Designing a nanobody against the PqqA binding protein

The target is the PqqA binding protein from Gammaproteobacteria.

Target sequence: MIENHHIINIAPLHRFQWEEAQQCFVILYPEGMVQLNPTAGEILRRCDGQRCVTDIVRDLQNTFPEGGNAIAADVSDFLEAAQEHGWISIK

Starting nanobody, numbered sequentially along the chain: QVKLEESGGGSVQAGGSLRLSCAASGHDLKYYSMGWFRQVPGKEREGVARIRFRSGSTWYADSVRDRFTISQDNAKNTVYLQMNSLKLEDTAIYYCTLERSVPLVRGEGDIVWGQGTQVTVSS

This is the structural model for those sequences.
């Protein structure tokens, strides 16, 4: 279970980047590519091995103030799902 | 395919209460949200209440806050909307909805809609 103090990174053997041909963020891994929803991309670009979950939420709230209190729950749900998919790791 | 089974609508006098329920036939709804929209004929659908299955966190439209309560029974994949202190303006068709709480991959975001349940509030 991911907690607010956990520092989040992109998982080993995975790369997060913008894909110009597809006009979206992607996760690249040895066997393929995942085209990300824009919301997933915004969360993952902040998973830099330096920010904890609290910092990620705060940065998103500052960038998207219309999201308000819903952002924390969105990030929590996303990070749990992303961990189950193997896209992220806890540093 | 996921199906939504709605129940609990009907007619009630202003000030009364009704309870709606909606069951989703499906597998793991852990990363999904369920809730209700409502529509008055001739107007656009508006969100009423929503709950996340994983956390139980809720959202309410300002017009129903403190009068309506959404709750979940995860064992039955069912949500309930307790509607208290009903007003004439609450008269509408109420649609149960199911959607991912946060889309992950490109193309996710479809909302599953119930058939709708009439709620009529009279004076």
């Amino acid at each position: 279970m991911i907690e607010n103090h956990h520092i989040i990174n992109i998982a080993p053997l995975h790369r997060f980047q913008w894909e110009e041909a597809q006009q979206c963020f992607v996760i690249l891994y040895p066997e393929g590519m995942v085209q990300l929803n824009p919301t997933a991309g915004e969360i993952l670009r902040r998973c830099d091995g330096q920010r904890c979950v609290t910092d990620i939420v705060r940065d998103l709230q500052n960038t998207f103030p219309e999201g308000g209190n819903a952002i924390a729950a969105d990030v929590s749900d996303f990070l749990e799902a992303a961990q189950e998919h193997g896209w992220i790791s806890i540093k | 395919q996921v199906k939504l089974e709605e129940s609990g609508g009907g007619s009630v006098q202003a000030g009364g209460s009704l309870r709606l329920s909606c069951a989703a036939s499906g597998h793991d709804l852990k990363y999904y949200s369920m809730g209700w929209f409502r529509q008055v004929p001739g107007k656009e659908r508006e969100g009423v209440a929503r709950i996340r299955f994983r956390s139980g966190s809720t959202w309410y439209a300002d017009s129903v806050r403190d009068r309506f309560t959404i709750s979940q029974d995860n064992a039955k994949n069912t949500v309930y909307l307790q509607m208290n202190s009903l007003k004439l303006e609450d008269t509408a068709i109420y649609y149960c909805t199911l959607e991912r709480s946060v889309p992950l991959v490109r193309g996710e975001g479809d909302i599953v809609w119930g058939q709708g349940t009439q709620v009529t509030v009279s004076s």

None of these binders has been made or tested, so all structures and effects on binding are predictions.

1. What happens when the binder's serine 33, in CDR1, changes to isoleucine? Result: the replacement is predicted to be helpful, and this design becomes the template for further changes. Neither side chain keeps a steady contact with the target, so the effect is probably indirect, perhaps through the positioning of CDR3. In that loop, Ser101 now packs against and hydrogen-bonds to the target's Asp77, and Val102 reaches target Thr39, although Val105 loses contact with target Trp87.

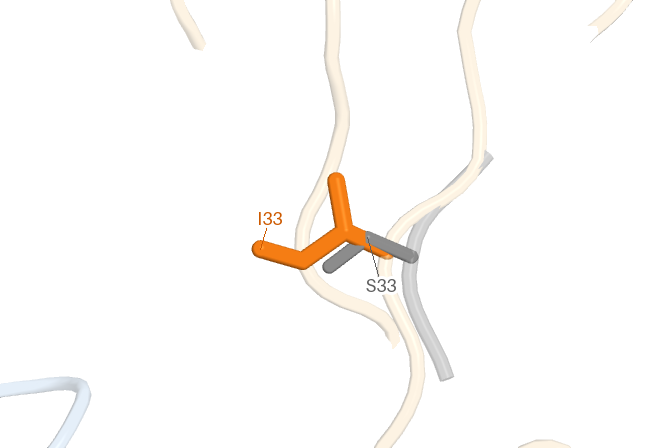
Serine 33 to isoleucine, with the old side chain gray and the new one orange; target residues, blue in close-ups, are too distant to appear here. In every panel, a dashed line is a polar contact in that particular model; only those that persist from model to model count as bonds in the text.

2. How does the binder respond to tyrosine 31 to asparagine in CDR1, together with arginine 106 to lysine in CDR3? Result: the pair is predicted to be very harmful, and the template stays. Tyr31 lies against Asp77, Glu80, Ala81 and Glu84 on a target helix and hydrogen-bonds to Glu84, whereas the smaller asparagine only grazes that surface. Lys106 keeps the bonds to the target backbone at Gln22 and Gln35, but loses a further bond to Gln35 and the contact with Cys24. Either loss could matter.

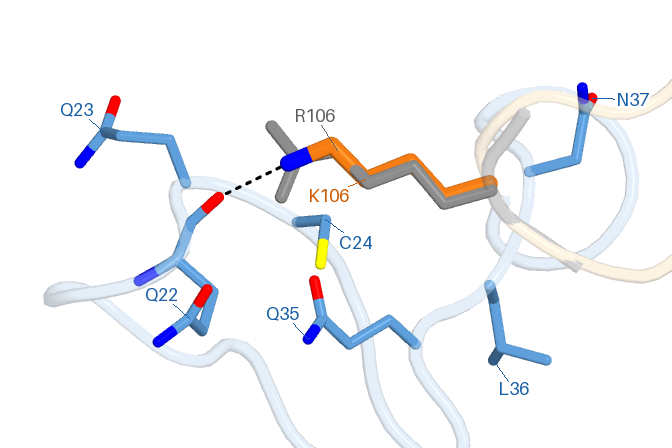
Arginine 106 to lysine, near target Gln22, Cys24 and Gln35.

3. What follows from arginine 52 to tyrosine in CDR2, combined with arginine 106 to tyrosine? Result: this step is predicted to be harmful and is set aside. Binder Tyr52 still touches target Ala73 and Asp74, but a hydrogen bond to Asp74 takes the place of salt bridges to Asp74 and Asp77. Binder Tyr106 gives up the bonds to target Gln22 and Gln35 and hardly meets the surface. A neutral ring seems a poor substitute for arginine, though the two effects cannot be separated.

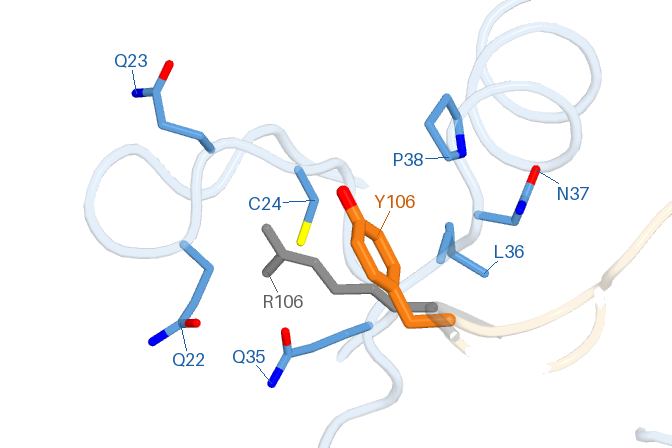
Arginine 106 to tyrosine, near target Gln22, Gln35, Leu36 and Asn37.

4. What about valine 102 to methionine with proline 103 to serine, both in CDR3? Result: together they are predicted to be strongly harmful, and neither is kept. In the template, Val102 sits against target Thr39, Asp74 and Phe78, while Pro103 rests on target Asn37. The variant cannot be placed reliably on the target, so its contacts are unknown. A longer side chain at 102 or a looser backbone at 103 might disturb the loop.

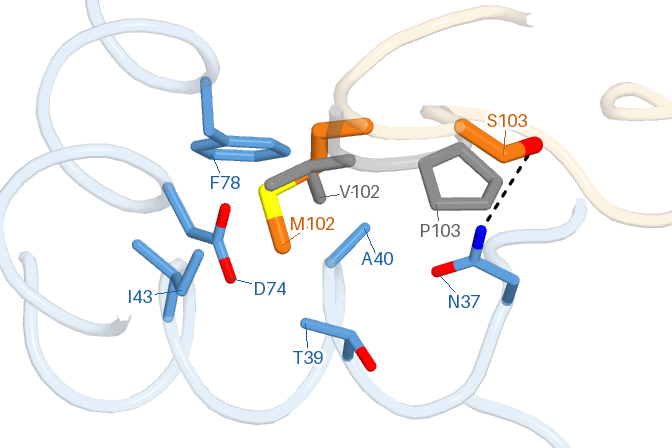
Valine 102 to methionine and proline 103 to serine, with target Asn37, Thr39, Asp74 and Phe78.

5. What does serine 101 to phenylalanine do in CDR3? Result: it is predicted to be very harmful, so serine remains. The small serine fits against target Asp77 and offers it a hydrogen bond. With phenylalanine, no dependable binding arrangement emerges. The ring has no hydroxyl for the acid and is plausibly too bulky for this spot.

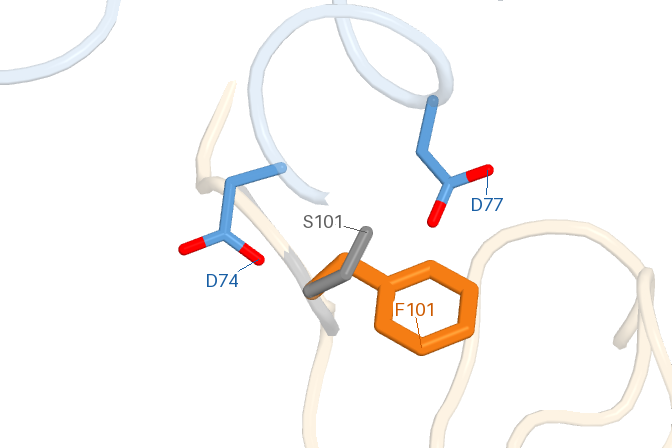
Serine 101 to phenylalanine, beside target Asp74 and Asp77.

6. How does the binder fare with valine 102 to isoleucine? Result: the replacement is predicted to be harmful, and the template is unchanged. Isoleucine retains valine's contacts with target Thr39, Asp74 and Phe78 and adds Ile43, while binder Val105 regains target Trp87. These contacts do not explain the outcome; touching more of the target need not improve a design.

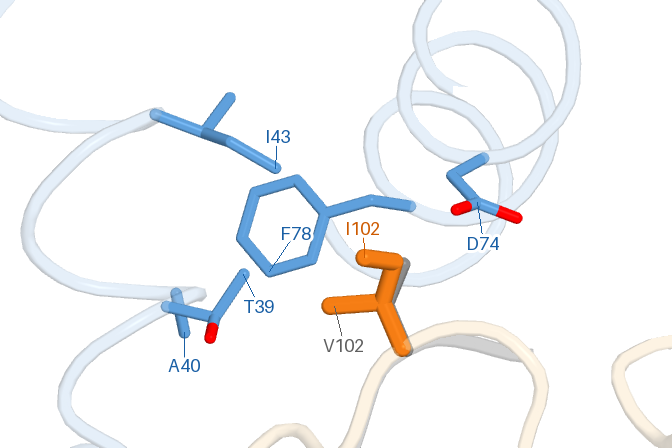
Valine 102 to isoleucine, among target Thr39, Ile43, Asp74 and Phe78.

7. What comes of arginine 54 to tyrosine in CDR2, alongside proline 103 to threonine? Result: the combination is predicted to be severely harmful and is dropped. Binder Arg54 hydrogen-bonds to target Ser76 and forms a salt bridge with Asp77, and binder Pro103 leans on target Asn37. The new design has no trustworthy placement. Losing the positive charge, proline's rigidity or both could be responsible.

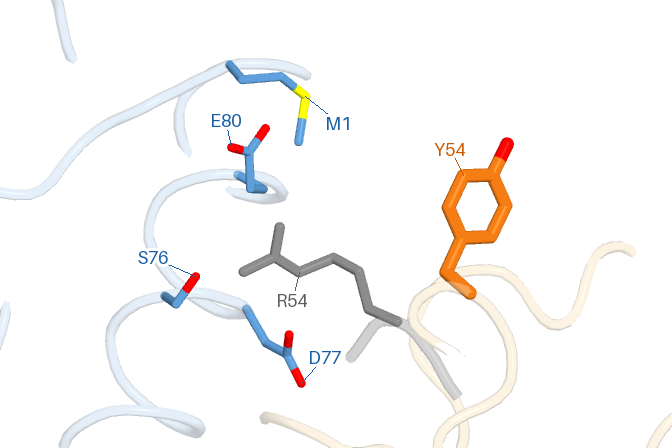
Arginine 54 to tyrosine, near target Ser76, Asp77 and Glu80.

8. What is the effect of leucine 104 to aspartate in CDR3? Result: aspartate is predicted to be very harmful, and the template keeps leucine. Leucine lies against target Phe78, Ala81 and Trp87, and its backbone bonds to that of Asn37. Aspartate preserves all of these except Ala81 and adds a hydrogen bond to target His85. Its short side chain may hold the charge awkwardly close to the aromatic rings, but the contacts alone do not account for so large an effect.

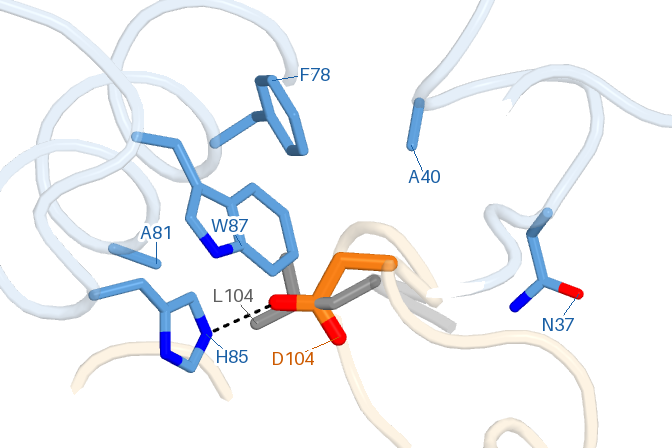
Leucine 104 to aspartate, with target Asn37, Phe78, Ala81, His85 and Trp87.

9. What if the binder's replacement is valine 102 to tyrosine? Result: this is predicted to be highly harmful and is not carried forward. Valine nestles against target Thr39, Asp74 and Phe78, whereas the tyrosine design finds no convincing position on the target. The space between these helical residues probably cannot take a large ring.

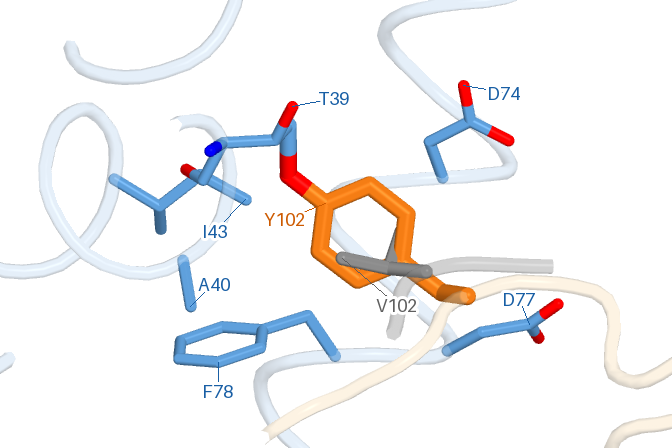
Valine 102 to tyrosine, among target Thr39, Ile43, Asp74 and Phe78.

10. How do valine 102 to leucine and leucine 104 to valine work together in CDR3? Result: the swap is predicted to be very harmful, leaving the template as it is. The original residues both touch target Phe78, with Val102 also at target Thr39 and Leu104 at target Trp87. After the swap, the modelled complex is too uncertain to read. Since the loop's composition is unchanged, the shape at each position seems to matter beyond overall hydrophobicity.

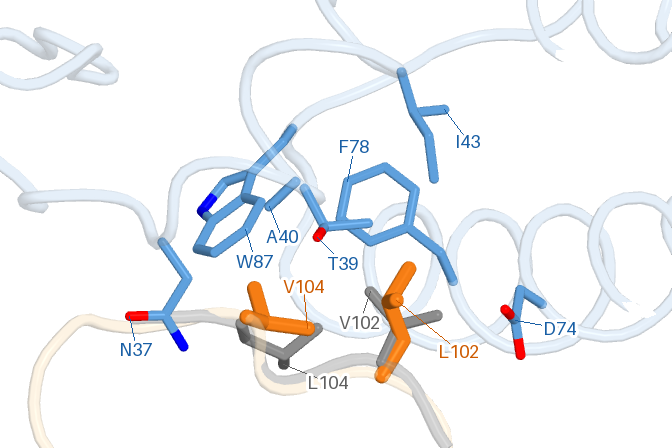
Valine 102 to leucine and leucine 104 to valine, with target Thr39, Phe78 and Trp87.

11. What happens with arginine 54 to leucine alone in CDR2? Result: the step is predicted to be strongly harmful, and arginine stays. Leucine's side chain can supply neither the salt bridge to target Asp77 nor the hydrogen bonds to Ser76, and the binder's position becomes uncertain. In line with step 7, this suggests that the acidic helix favors a positively charged hydrogen-bond donor here.

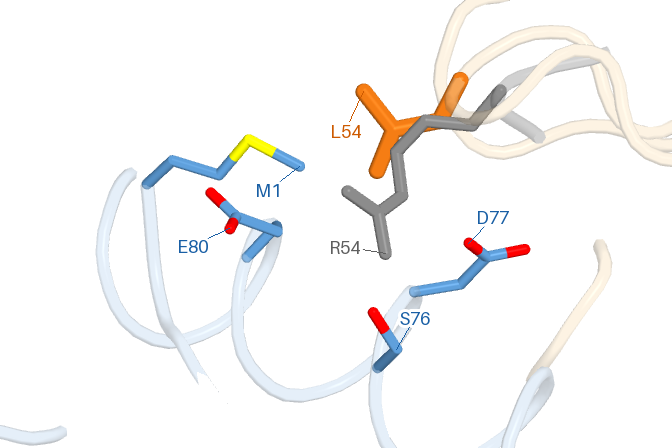
Arginine 54 to leucine, near target Ser76, Asp77 and Glu80.

12. What do leucine 29 to phenylalanine and tyrosine 31 to phenylalanine do in CDR1? Result: they are predicted to be harmless, leaving the design about level, and the template is retained. Binder position 29 has no lasting target contact in either form. Phe31 loses the hydrogen bond to target Glu84 but still covers Asp77, Glu80, Ala81 and Glu84. The ring therefore appears more important than its hydroxyl.

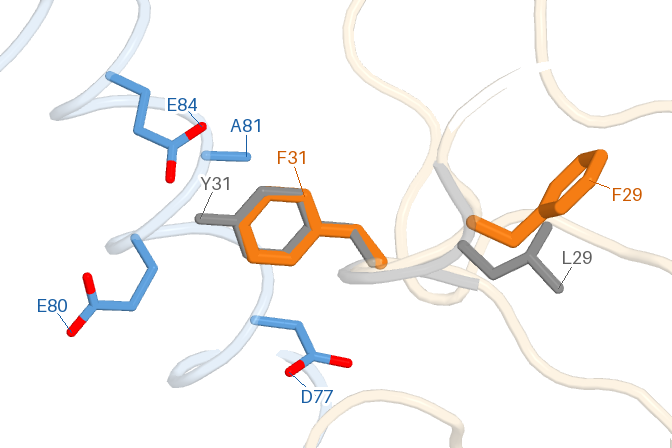
Leucine 29 and tyrosine 31 to phenylalanine, with target Asp77, Glu80, Ala81 and Glu84.

13. What follows from leucine 104 to glutamate with isoleucine 111 to proline, both in CDR3? Result: the pair is predicted to be helpful, and both enter the template. Glu104 keeps the backbone bond to target Asn37 and the contacts with Phe78 and Trp87, loses Ala81, and gains a hydrogen bond to His85. Binder Val102 now also reaches target Ile43, while position 111 has no steady contact before or after. Aspartate makes the same contacts at 104 in step 8, so these do not explain the difference. Glutamate's extra length may place the charge better, or proline may brace the loop; neither is tried alone.

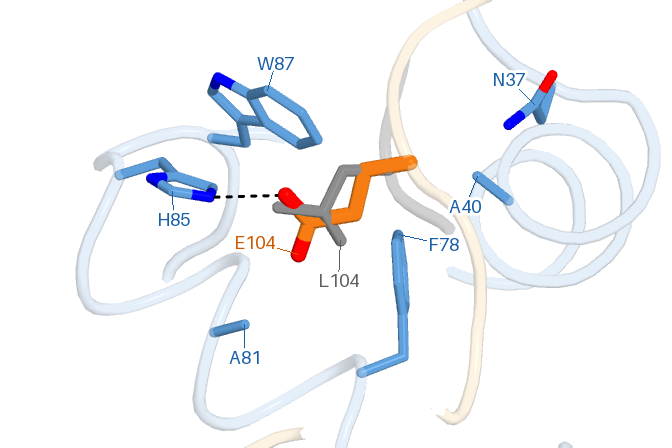
Leucine 104 to glutamate, with target Asn37, Phe78, His85 and Trp87.

14. How does valine 105 to phenylalanine in CDR3 affect the design? Result: phenylalanine is predicted to be helpful and joins the template. Just before this step, Val105 offers only a hydrogen bond from its backbone to target Asn37. Phe105 instead lies against target Val34 and Trp87. Covering this hydrophobic patch with a larger ring apparently outweighs the packing lost between binder Arg52 and target Asp74, and between binder Glu104 and target Trp87.

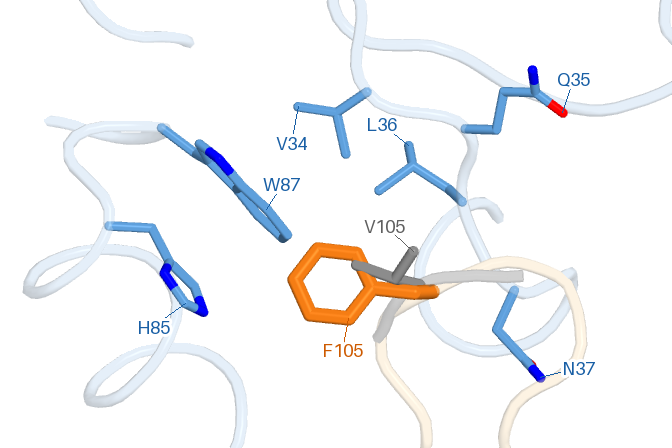
Valine 105 to phenylalanine, near target Val34, Asn37 and Trp87.

15. What about the binder's valine 102 to proline? Result: this replacement is predicted to be harmful, so valine is kept. Proline still meets target Asp74 and Phe78 but loses Thr39 and Ile43. Binder Pro103 picks up Thr39, yet binder Ser101 loses both its packing and its hydrogen bond with target Asp77. Proline probably fills the site less well and shifts the neighboring backbone.

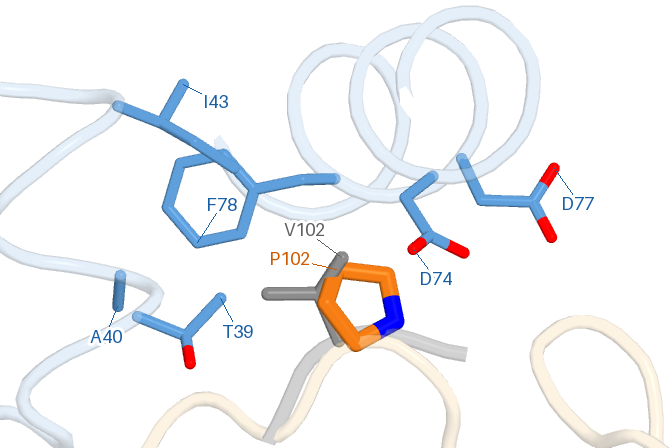
Valine 102 to proline, among target Thr39, Ile43, Asp74, Asp77 and Phe78.

16. What comes of arginine 100 to serine with glutamate 108 to leucine in CDR3? Result: the two are predicted to be very harmful together, and the template stands. Arg100 only brushes target Ala81, and Glu108 bonds through its backbone to target Asn37, yet the variant cannot be positioned with any certainty. Such sparse contacts do not explain this. One or both charged residues may help hold the loop in shape.

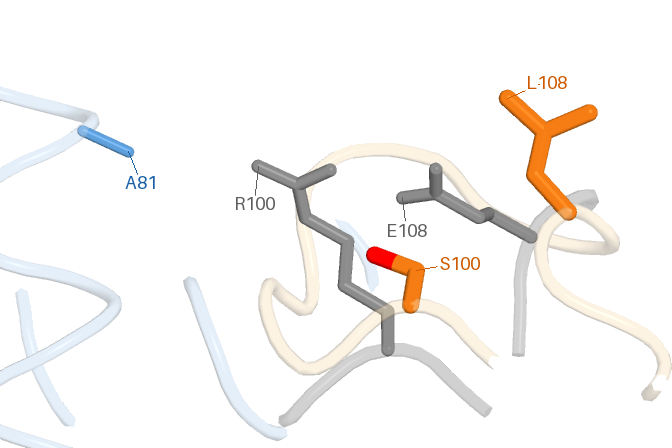
Arginine 100 to serine and glutamate 108 to leucine, with target Ala81.

The best design is the template from step 14. It carries serine 33 to isoleucine, leucine 104 to glutamate, valine 105 to phenylalanine and isoleucine 111 to proline. It is predicted to be far better than the starting nanobody, and its interface is modelled with confidence.

Final sequence: QVKLEESGGGSVQAGGSLRLSCAASGHDLKYYIMGWFRQVPGKEREGVARIRFRSGSTWYADSVRDRFTISQDNAKNTVYLQMNSLKLEDTAIYYCTLERSVPEFRGEGDPVWGQGTQVTVSS

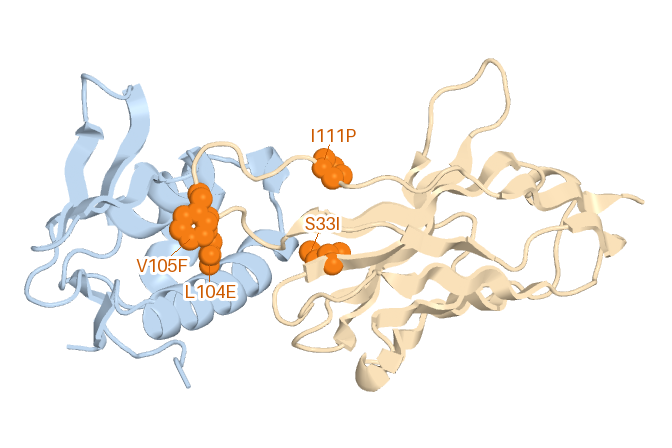
The whole final complex, with the target pale blue, the binder pale orange and the side chains that differ from the start as orange spheres.

Along the target's acidic helix, the predictions favor positive charge and an aromatic ring. Binder Arg52 pairs with target Asp74 and Asp77, binder Arg54 with Asp77 and Glu80, and binder Lys30, never varied, with Glu84. Tyrosine or phenylalanine at binder position 31 covers the helix, and a small, polar serine at 101 bonds to target Asp77.

Elsewhere in CDR3, the predictions favor valine at 102, against target Thr39, Ile43, Asp74 and Phe78, and phenylalanine at 105, against target Val34 and Trp87. Binder Pro103 rests on target Asn37, while the backbones of Glu104 and Arg106 bond to those of target Asn37 and Gln35. Glutamate at 104, reaching target His85, is favored in combination with proline at 111. Isoleucine at binder position 33 is favored without any steady target contact.

The predictions argue against a bulky ring at binder position 101, larger side chains or proline at 102, aspartate at 104, and loss of the charge at 54. Shrinking Tyr31 or replacing Arg52, Arg100, Pro103, Arg106 or Glu108 in the binder also looks risky, though that evidence comes only from paired replacements.